Mutations in a minibinder against a Streptomyces polyprenyl synthetase family protein

Target sequence: ATRTRALCSAGRCVGIAFQLRDDLGDVFGGPRHSGKPTGGDIRAGKPTYLVAVAQARAEAAGDRRALTVLRESLGDAELPENRLAEVVDVLVRTGARDLVEAKIDRLVAQGLRHLDSAPLETEGRRRLRELLHTTAGGPPPTPPFGARGPLDGLPVPLLPGAVEEVAR

Starting binder sequence: MKLTPEEQREKDREEFRRELRAFIEEKLRAGKEPGLLEAVSILVRGAIKGMLLMRKAAYGDDTEEELEDLYEYIEEVKRRI

Predicted structure:
Amino acid sequence: ATRTRALCSAGRCVGIAFQLRDDLGDVFGGPRHSGKPTGGDIRAGKPTYLVAVAQARAEAAGDRRALTVLRESLGDAELPENRLAEVVDVLVRTGARDLVEAKIDRLVAQGLRHLDSAPLETEGRRRLRELLHTTAGGPPPTPPFGARGPLDGLPVPLLPGAVEEVAR
Amino acid sequence: MKLTPEEQREKDREEFRRELRAFIEEKLRAGKEPGLLEAVSILVRGAIKGMLLMRKAAYGDDTEEELEDLYEYIEEVKRRI
Repeated sequence: ATRTRALCSAGRCVGIAFQLRDDLGDVFGGPRHSGKPTGGDIRAGKPTYLVAVAQARAEAAGDRRALTVLRESLGDAELPENRLAEVVDVLVRTGARDLVEAKIDRLVAQGLRHLDSAPLETEGRRRLRELLHTTAGGPPPTPPFGARGPLDGLPVPLLPGAVEEVAR
Repeated sequence: MKLTPEEQREKDREEFRRELRAFIEEKLRAGKEPGLLEAVSILVRGAIKGMLLMRKAAYGDDTEEELEDLYEYIEEVKRRI
């Protein structure tokens, strides 16, 4: 692969991972979010990957209560804090938070692999690897409840493959 | 024909620009189904930001104006498809 192709592929991986981290921060952040209130994406009805994963898993499990919470809450600009807490609980208990965290880690690993496959100078490669880690890196993924190993062993979310397609 | 280092960098920059635009076109068209386009657009915005970040780190380019132009291009493509 050309140097340009490798940089593009690594860039896609880190960029998507960073977006996913931003999505997690909007929901699960708090005072650490620099005074920014959480839940803005939920109240705006933003179709984040995080919410899509939760929806797909609730659908697969037949969890009608979770689906009702999501449907009634998404896009409610005046969503009260206690109802936002219900959404947060759905994102955790469906395993969506854990799956997104694991996806971020997989994207980081994939991006590093693309950088290592290209004909880069040793020092340049080291700088780019470090940049990728600092931009998108995070805590090691927490496996979903009851799951073992990385996300590549889990059912793909029921979205039409949009995330996987963009990341490829 | 052997390119100078500067000529090779400019060729790589042009190739990168083509990759960015082709990527936007391809992924937005693939995601044009009702209810999916905005979700795909969010991911595409993330991806191009990361692609420009890598190019900036590799070549030292200023990418801020180009990123804004690409965000506008995303909206233009969304209207076209």

The starting binder used two helices to cover a largely helical site. Target Gly11 and Gly15 left a shallow surface, bordered by Leu7, Cys8, Arg12 and Ile16, with Leu131 and Leu132 nearby and a loop carrying Lys46 and Pro47 farther along. All structures and changes in binding described here were computed, not measured. Each step mutated the template, meaning the best design so far. Mutated residues belong to the binder, and the residues they contact belong to the target.

Step 1. Glu33, in a loop without steady target contact, was changed to Tyr. Ile42, against target Gln19, Lys46 and Pro47, became Met, and Met51, against Cys8, Gly11 and Arg12, became Ile. The set was predicted to weaken binding greatly. Tyr33 reached Ala162, Met42 traded Gln19 for Thr48, and Ile51 kept the same partners. These modest differences did not explain the loss.

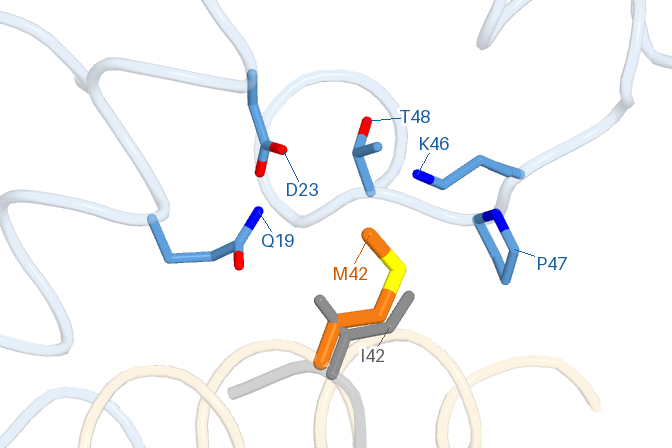
Ile42 to Met near target Gln19, Lys46, Pro47 and Thr48, with the old side chain gray, the new one orange and target residues blue. Only one of the repeated predictions is pictured each time, with dashes for its possible hydrogen bonds; the text counts only contacts that most of the models share.

Step 2. Ala47, which lay on target Arg12 and Ile16, became Glu, and Met54, on Ala10, Gly11, Leu131 and Leu132, became Phe. Predicted binding diminished sharply, and the model could not place the binder reliably. Glutamate may have been too large for its slot despite the nearby arginine, or the rigid ring may have fitted less well than flexible methionine.

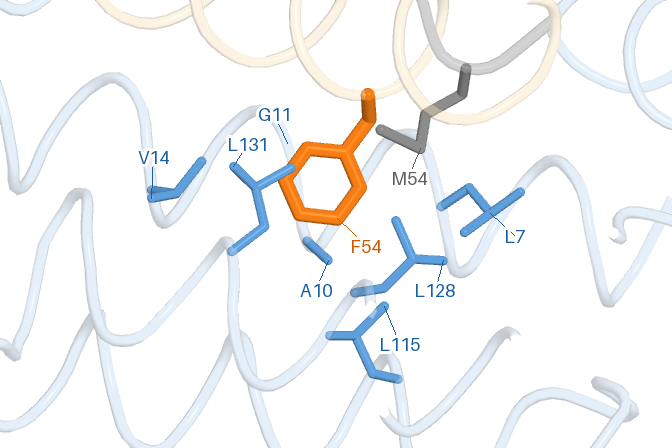
Met54 to Phe near target Ala10, Gly11, Val14 and Leu131.

Step 3. Glu19, which touched target Cys8, became Gln. Lys27, which contacted Glu165 and Val166 and hydrogen-bonded to the Glu165 backbone, became Glu. The pair was predicted to weaken binding severely. The binder adopted a different pose, with its Gln19 grazing Asp22 and its Glu27 hydrogen-bonding to Thr135. A negative charge near target Glu165 may have disfavored the original arrangement.

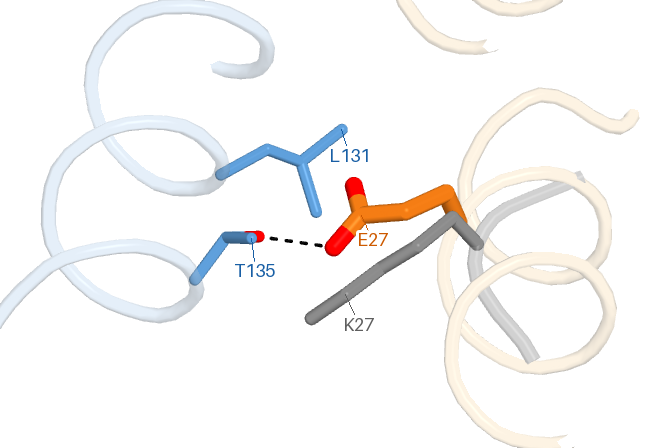
Lys27 to Glu near target Leu131 and Thr135, with the template superimposed on the variant's pose.

Step 4. The mutations were Val40 to Arg, Ile42 to Trp and Val44 to Tyr. Both valines had grazed target Val166, Val40 also brushed Ala162, and Ile42 had touched Gln19, Lys46 and Pro47. The combination was predicted to diminish binding. Arg40 and Tyr44 found no steady partners, and Trp42 lost Pro47. The pose shifted, costing binder Lys27 its hydrogen bond and moving Leu43 from Val166 to Ile16. The added bulk apparently displaced the helix.

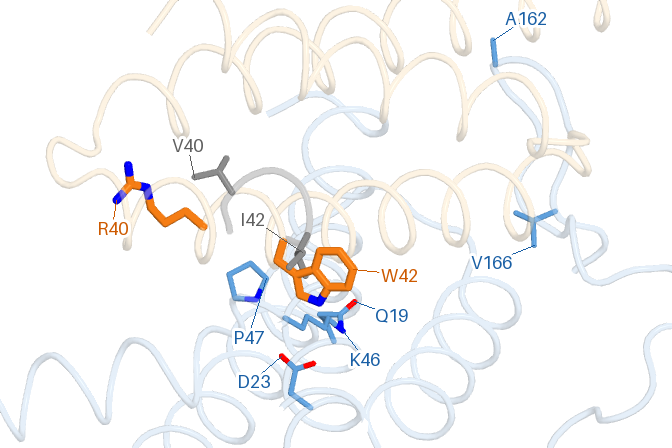
Ile42 to Trp and Val40 to Arg near target Gln19, Lys46, Pro47, Ala162 and Val166.

Step 5. Glu15, hydrogen-bonded to target Thr4, and Ile42, beside Gln19, Lys46 and Pro47, were both changed to Arg. Predicted binding was essentially unchanged, and the template was retained. Arg15 touched Ala1, while Arg42 touched Thr48 and formed salt bridges with Asp23 and Asp41. Their benefit may have been offset by the lost contacts and by repulsion from nearby target Lys46.

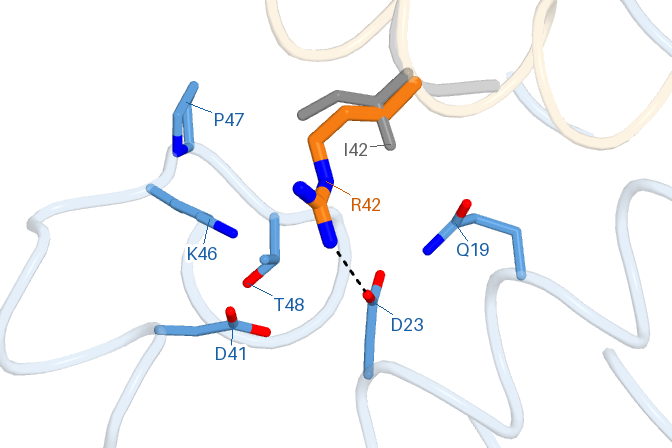
Ile42 to Arg near target Asp23, Asp41, Lys46 and Thr48.

Step 6. Leu53, against target Leu131 and Thr135, became Pro, and Tyr59, against Leu7, became Glu. A large drop in binding was predicted, with no dependable pose. Proline within a helix breaks backbone hydrogen bonding, and glutamate is a poor partner for leucine, so either could have been responsible.

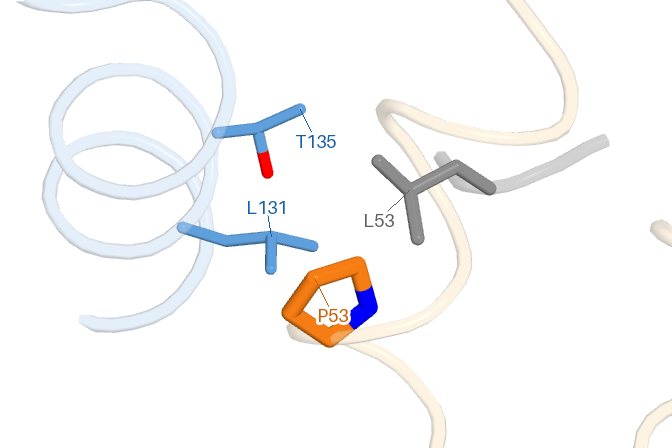
Leu53 to Pro near target Leu131 and Thr135, with the variant superimposed on the template's pose.

Step 7. Lys27, the partner of target Glu165 and Val166, became Asn, and Ala39, which touched Pro47, became Val. This pair was predicted to boost binding and entered the template. Val39 kept Pro47 and added Tyr49 and Ala52. Asn27 only skimmed Pro157, Leu158 and Leu159, and binder Leu43 lost Val166. The larger nonpolar side chain at position 39 probably filled spare room, although it was not tested alone. The Lys27 hydrogen bond appeared dispensable.

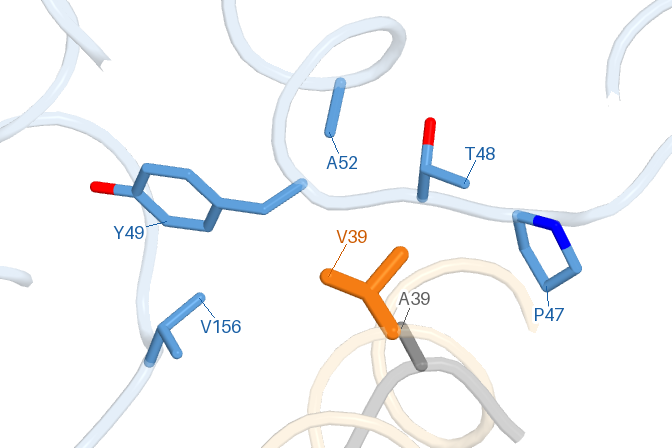
Ala39 to Val near target Pro47, Tyr49 and Ala52.

Step 8. Asp12, lightly touching target Ala1 and Thr4, became Gln, and Gly50, lightly touching Gly11, Val14 and Gly15, became Tyr. The mutations were predicted to weaken binding markedly, and the binder's position became uncertain. Glycines facing each other let helices approach closely, so the tyrosine ring probably had no room.

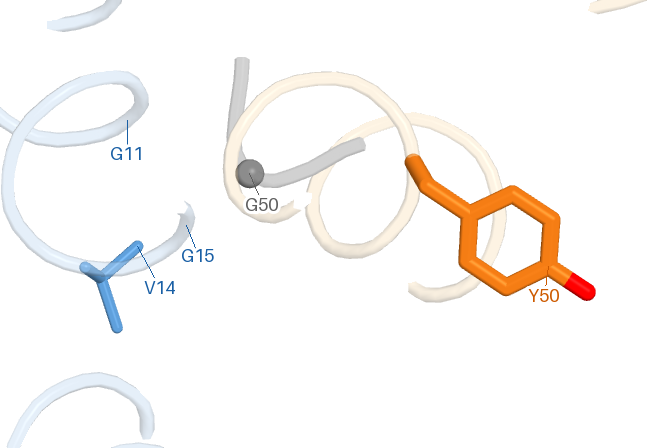
Gly50 to Tyr near target Gly11, Val14 and Gly15, with the variant superimposed on the template's pose.

Step 9. Ala58 became Gln and Tyr59 became Val. Both had brushed target Leu7, with Ala58 also near Leu128 and Tyr59 near Arg3 and Thr4. Binding was predicted to diminish greatly. The binder docked differently, with Gln58 hydrogen-bonded to Asp23 and Val59 just reaching Lys46. The original contacts were too light to explain this clearly.

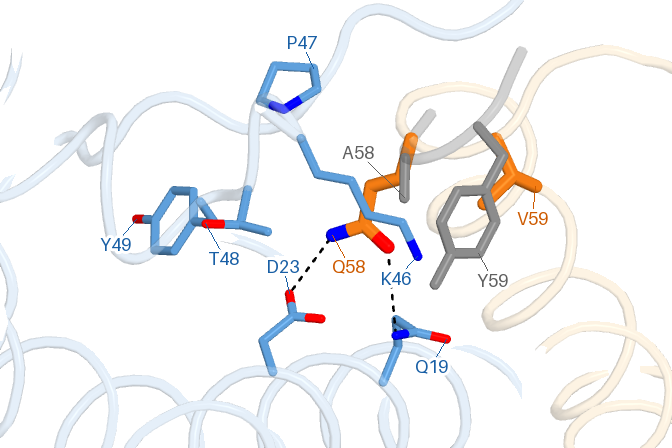
Ala58 to Gln and Tyr59 to Val near target Asp23, Lys46 and Pro47, with the template superimposed on the variant's pose.

Step 10. Phe23 on target Arg12 became Tyr, Leu36 on Pro155 became Val, and Glu38 on Pro47 became Pro. Together they were predicted to strengthen binding, and all three were carried forward. Tyr23 and Pro38 kept their partners, Val36 settled against Leu159 and Pro160, and binder Leu43 lost a contact with Leu20. The nonpolar contacts of Val36 may have helped, as may a stiffening proline near the helix start, where proline is usually tolerated. The individual contributions were not separated.

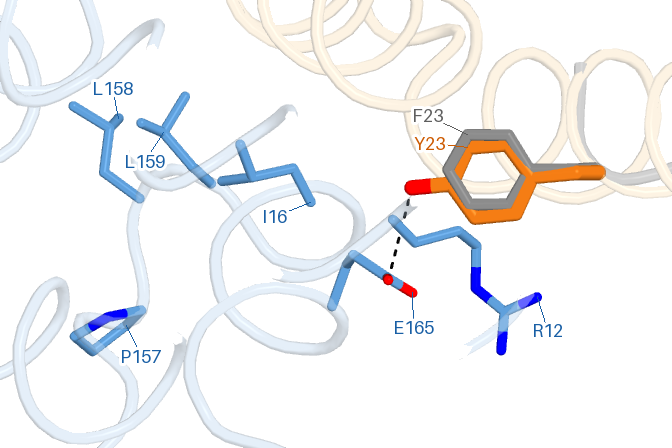
Phe23 to Tyr near target Arg12, Ile16, Leu158 and Leu159.

Step 11. Gly50, facing target Gly11, Val14 and Gly15, became His. Leu53, on Leu131 and Thr135, became Ile, and Met54, on Ala10, Gly11, Val14 and Leu132, became Gln. Predicted binding weakened drastically, and no trustworthy complex emerged. Histidine probably crowded the close helix contact, while glutamine brought a polar amide to a nonpolar patch.

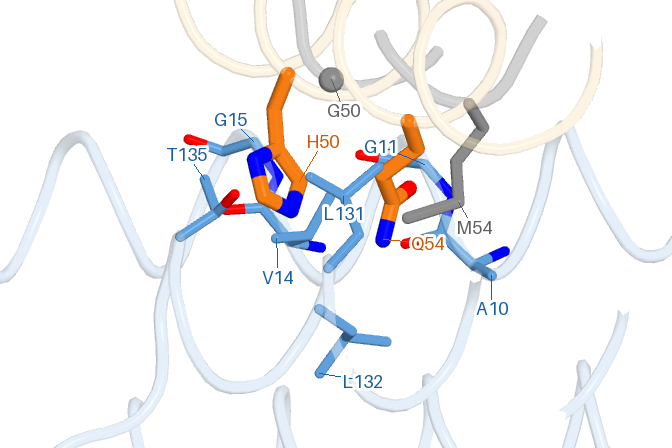
Met54 to Gln and Gly50 to His near target Gly11, Val14, Gly15 and Leu132, with the variant superimposed on the template's pose.

Step 12. Val40, against target Ala162, became Leu; Ala47, against Arg12 and Ile16, became Ile; and Tyr59, against Arg3 and Leu7, became Phe. These were predicted to diminish binding substantially. Leu40 had no steady contact and Phe59 kept only Arg3, although binder Ala57 gained Leu128. Ile47 retained both partners, but its bulk may have held the helices apart.

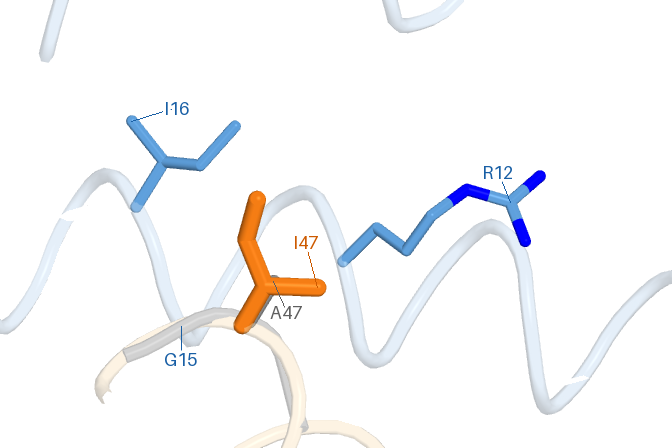
Ala47 to Ile near target Arg12, Gly15 and Ile16.

Step 13. Ile42, against target Gln19, Lys46 and Pro47, became Thr, and Met54, against Ala10, Gly11, Val14 and Leu132, became Gly. Weaker binding was predicted. Thr42 held only Gln19, and Gly54 merely came near Leu128. Both mutations removed nonpolar surface, probably leaving gaps at the interface.

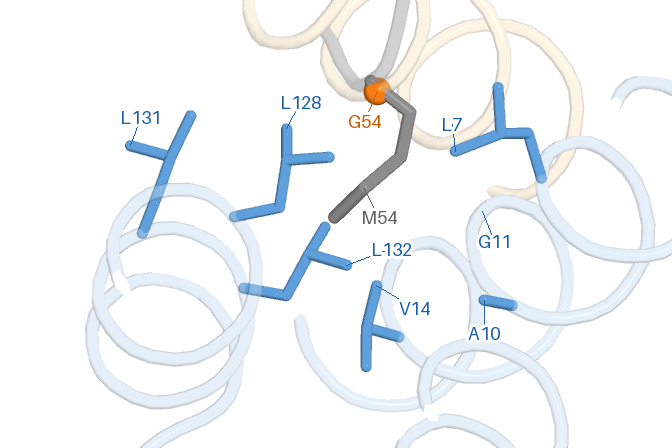
Met54 to Gly near target Ala10, Val14, Leu128 and Leu132.

Step 14. Phe16, on target Thr4, Leu7 and Cys8, became Leu; Ala47, on Arg12 and Ile16, became Gly; and Leu53, on Leu131 and Thr135, became Val. The set was predicted to weaken binding heavily, and the model settled on no reliable pose. Shrinking three contacting side chains probably removed too much packing, and glycine may also have loosened the helix.

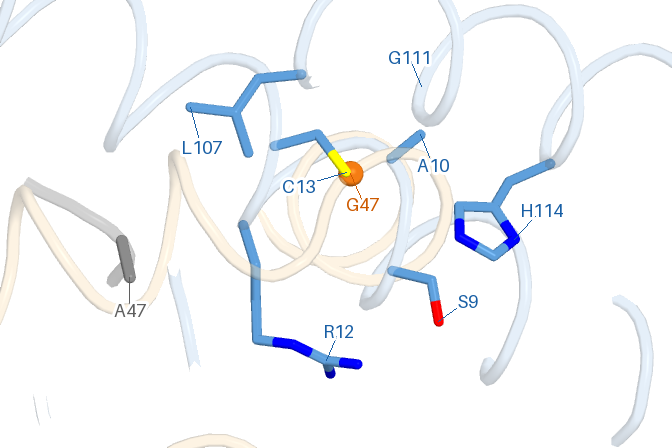
Ala47 to Gly near target Ser9, Ala10, Arg12 and Cys13, with the variant superimposed on the template's pose.

Step 15. Pro34, a loop residue without a steady partner, became Ser, and Ala57, which skimmed target Leu128 and Leu131, became Ile. Binding was predicted to stay about level, so the template stood. Ser34 brushed Pro155. In a shifted pose, binder Ile57 and Met54 both met Leu128, while Val39 lost Ala52. A gain at one end of the helix may have balanced a loss at the other.

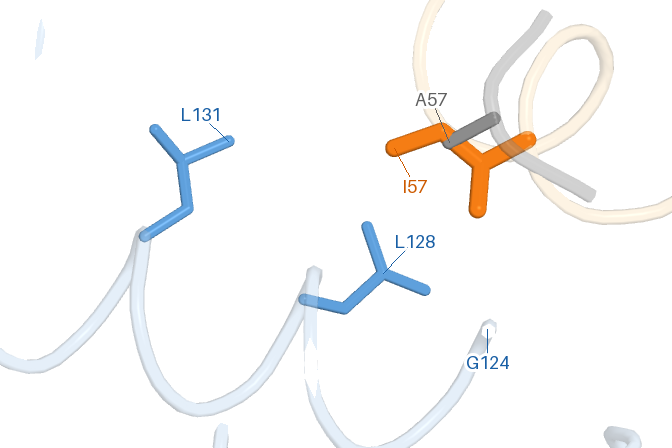
Ala57 to Ile near target Gly124, Leu128 and Leu131.

Step 16. Glu15, on target Ala1 and Thr4, became Asp; Phe16, on Thr4, Leu7 and Cys8, became Tyr; and Glu19, on Cys8, became Arg. The model predicted little change in binding, and none was adopted. Asp15 kept Thr4, and Tyr16 kept all its partners. Arg19 touched Cys8 and Arg5, while binder Met54 gained Leu7 and Leu128 and Ala58 gained Leu7. Repulsion from target Arg5 may have cancelled the extra packing.

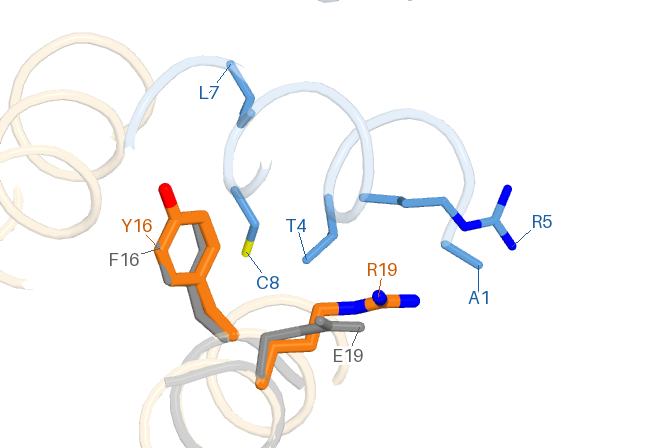
Phe16 to Tyr and Glu19 to Arg near target Thr4, Arg5, Leu7 and Cys8.

Step 17. Val36, against target Leu159 and Pro160, reverted to Leu. Gly46, close to Gly15 and Ile16, became Leu, and Gly50, close to Gly11, Val14 and Gly15, became Tyr. Predicted binding diminished steeply, with no credible placement of the binder. Earlier templates had accommodated Leu36, so crowding at the two glycine positions was the likelier cause.

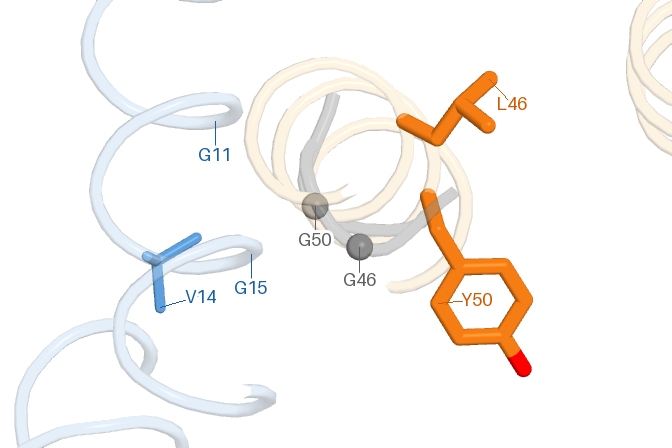
Gly50 to Tyr and Gly46 to Leu near target Gly11, Val14 and Gly15, with the variant superimposed on the template's pose.

The best design was the template from step 10, carrying Phe23 to Tyr, Lys27 to Asn, Leu36 to Val, Glu38 to Pro and Ala39 to Val. It was predicted to bind more strongly than the starting binder, and its interface was modelled with confidence.

Final binder sequence: MKLTPEEQREKDREEFRRELRAYIEENLRAGKEPGVLPVVSILVRGAIKGMLLMRKAAYGDDTEEELEDLYEYIEEVKRRI

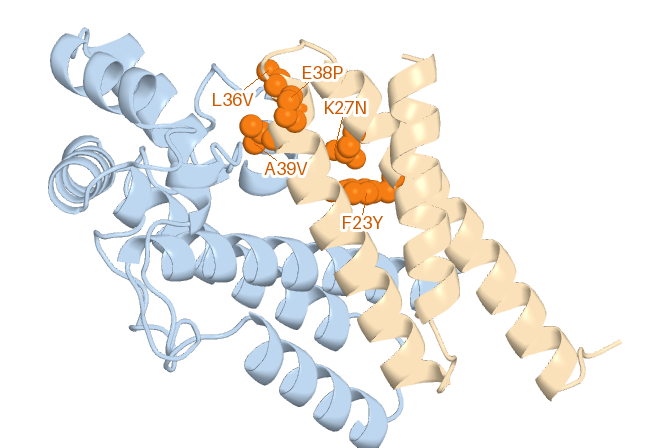
The final complex, with the target pale blue, the binder pale orange and side chains that differ from the start as orange spheres.

Because mutations were always combined, preferences at single positions remained inferences. The predictions favored a binder helix with a very small face toward target Gly11, Gly15 and Ile16, supplied by Gly46, Ala47 and Gly50. Larger nonpolar side chains flanked it: Met51 on target Cys8 and Arg12, Leu53 on Leu131, and Met54 on Ala10, Val14 and Leu132. Aromatic residues at binder positions 16, 23 and 59 covered target Leu7, Cys8, Arg12 and Arg3.

Near the start of the second helix, the predictions favored compact nonpolar residues: Val36 on target Leu159 and Pro160, Pro38 on Pro47, Val39 on Pro47 and Tyr49, and Val40 on Ala162. Ile42 suited the Lys46 and Pro47 loop, although a variant with arginine there scored similarly, and binder positions 15, 19 and 57 also tolerated some change. The predictions argued against enlarging the small central residues, shrinking or adding polarity to the nonpolar side chains around them, and placing proline within the body of the binding helix.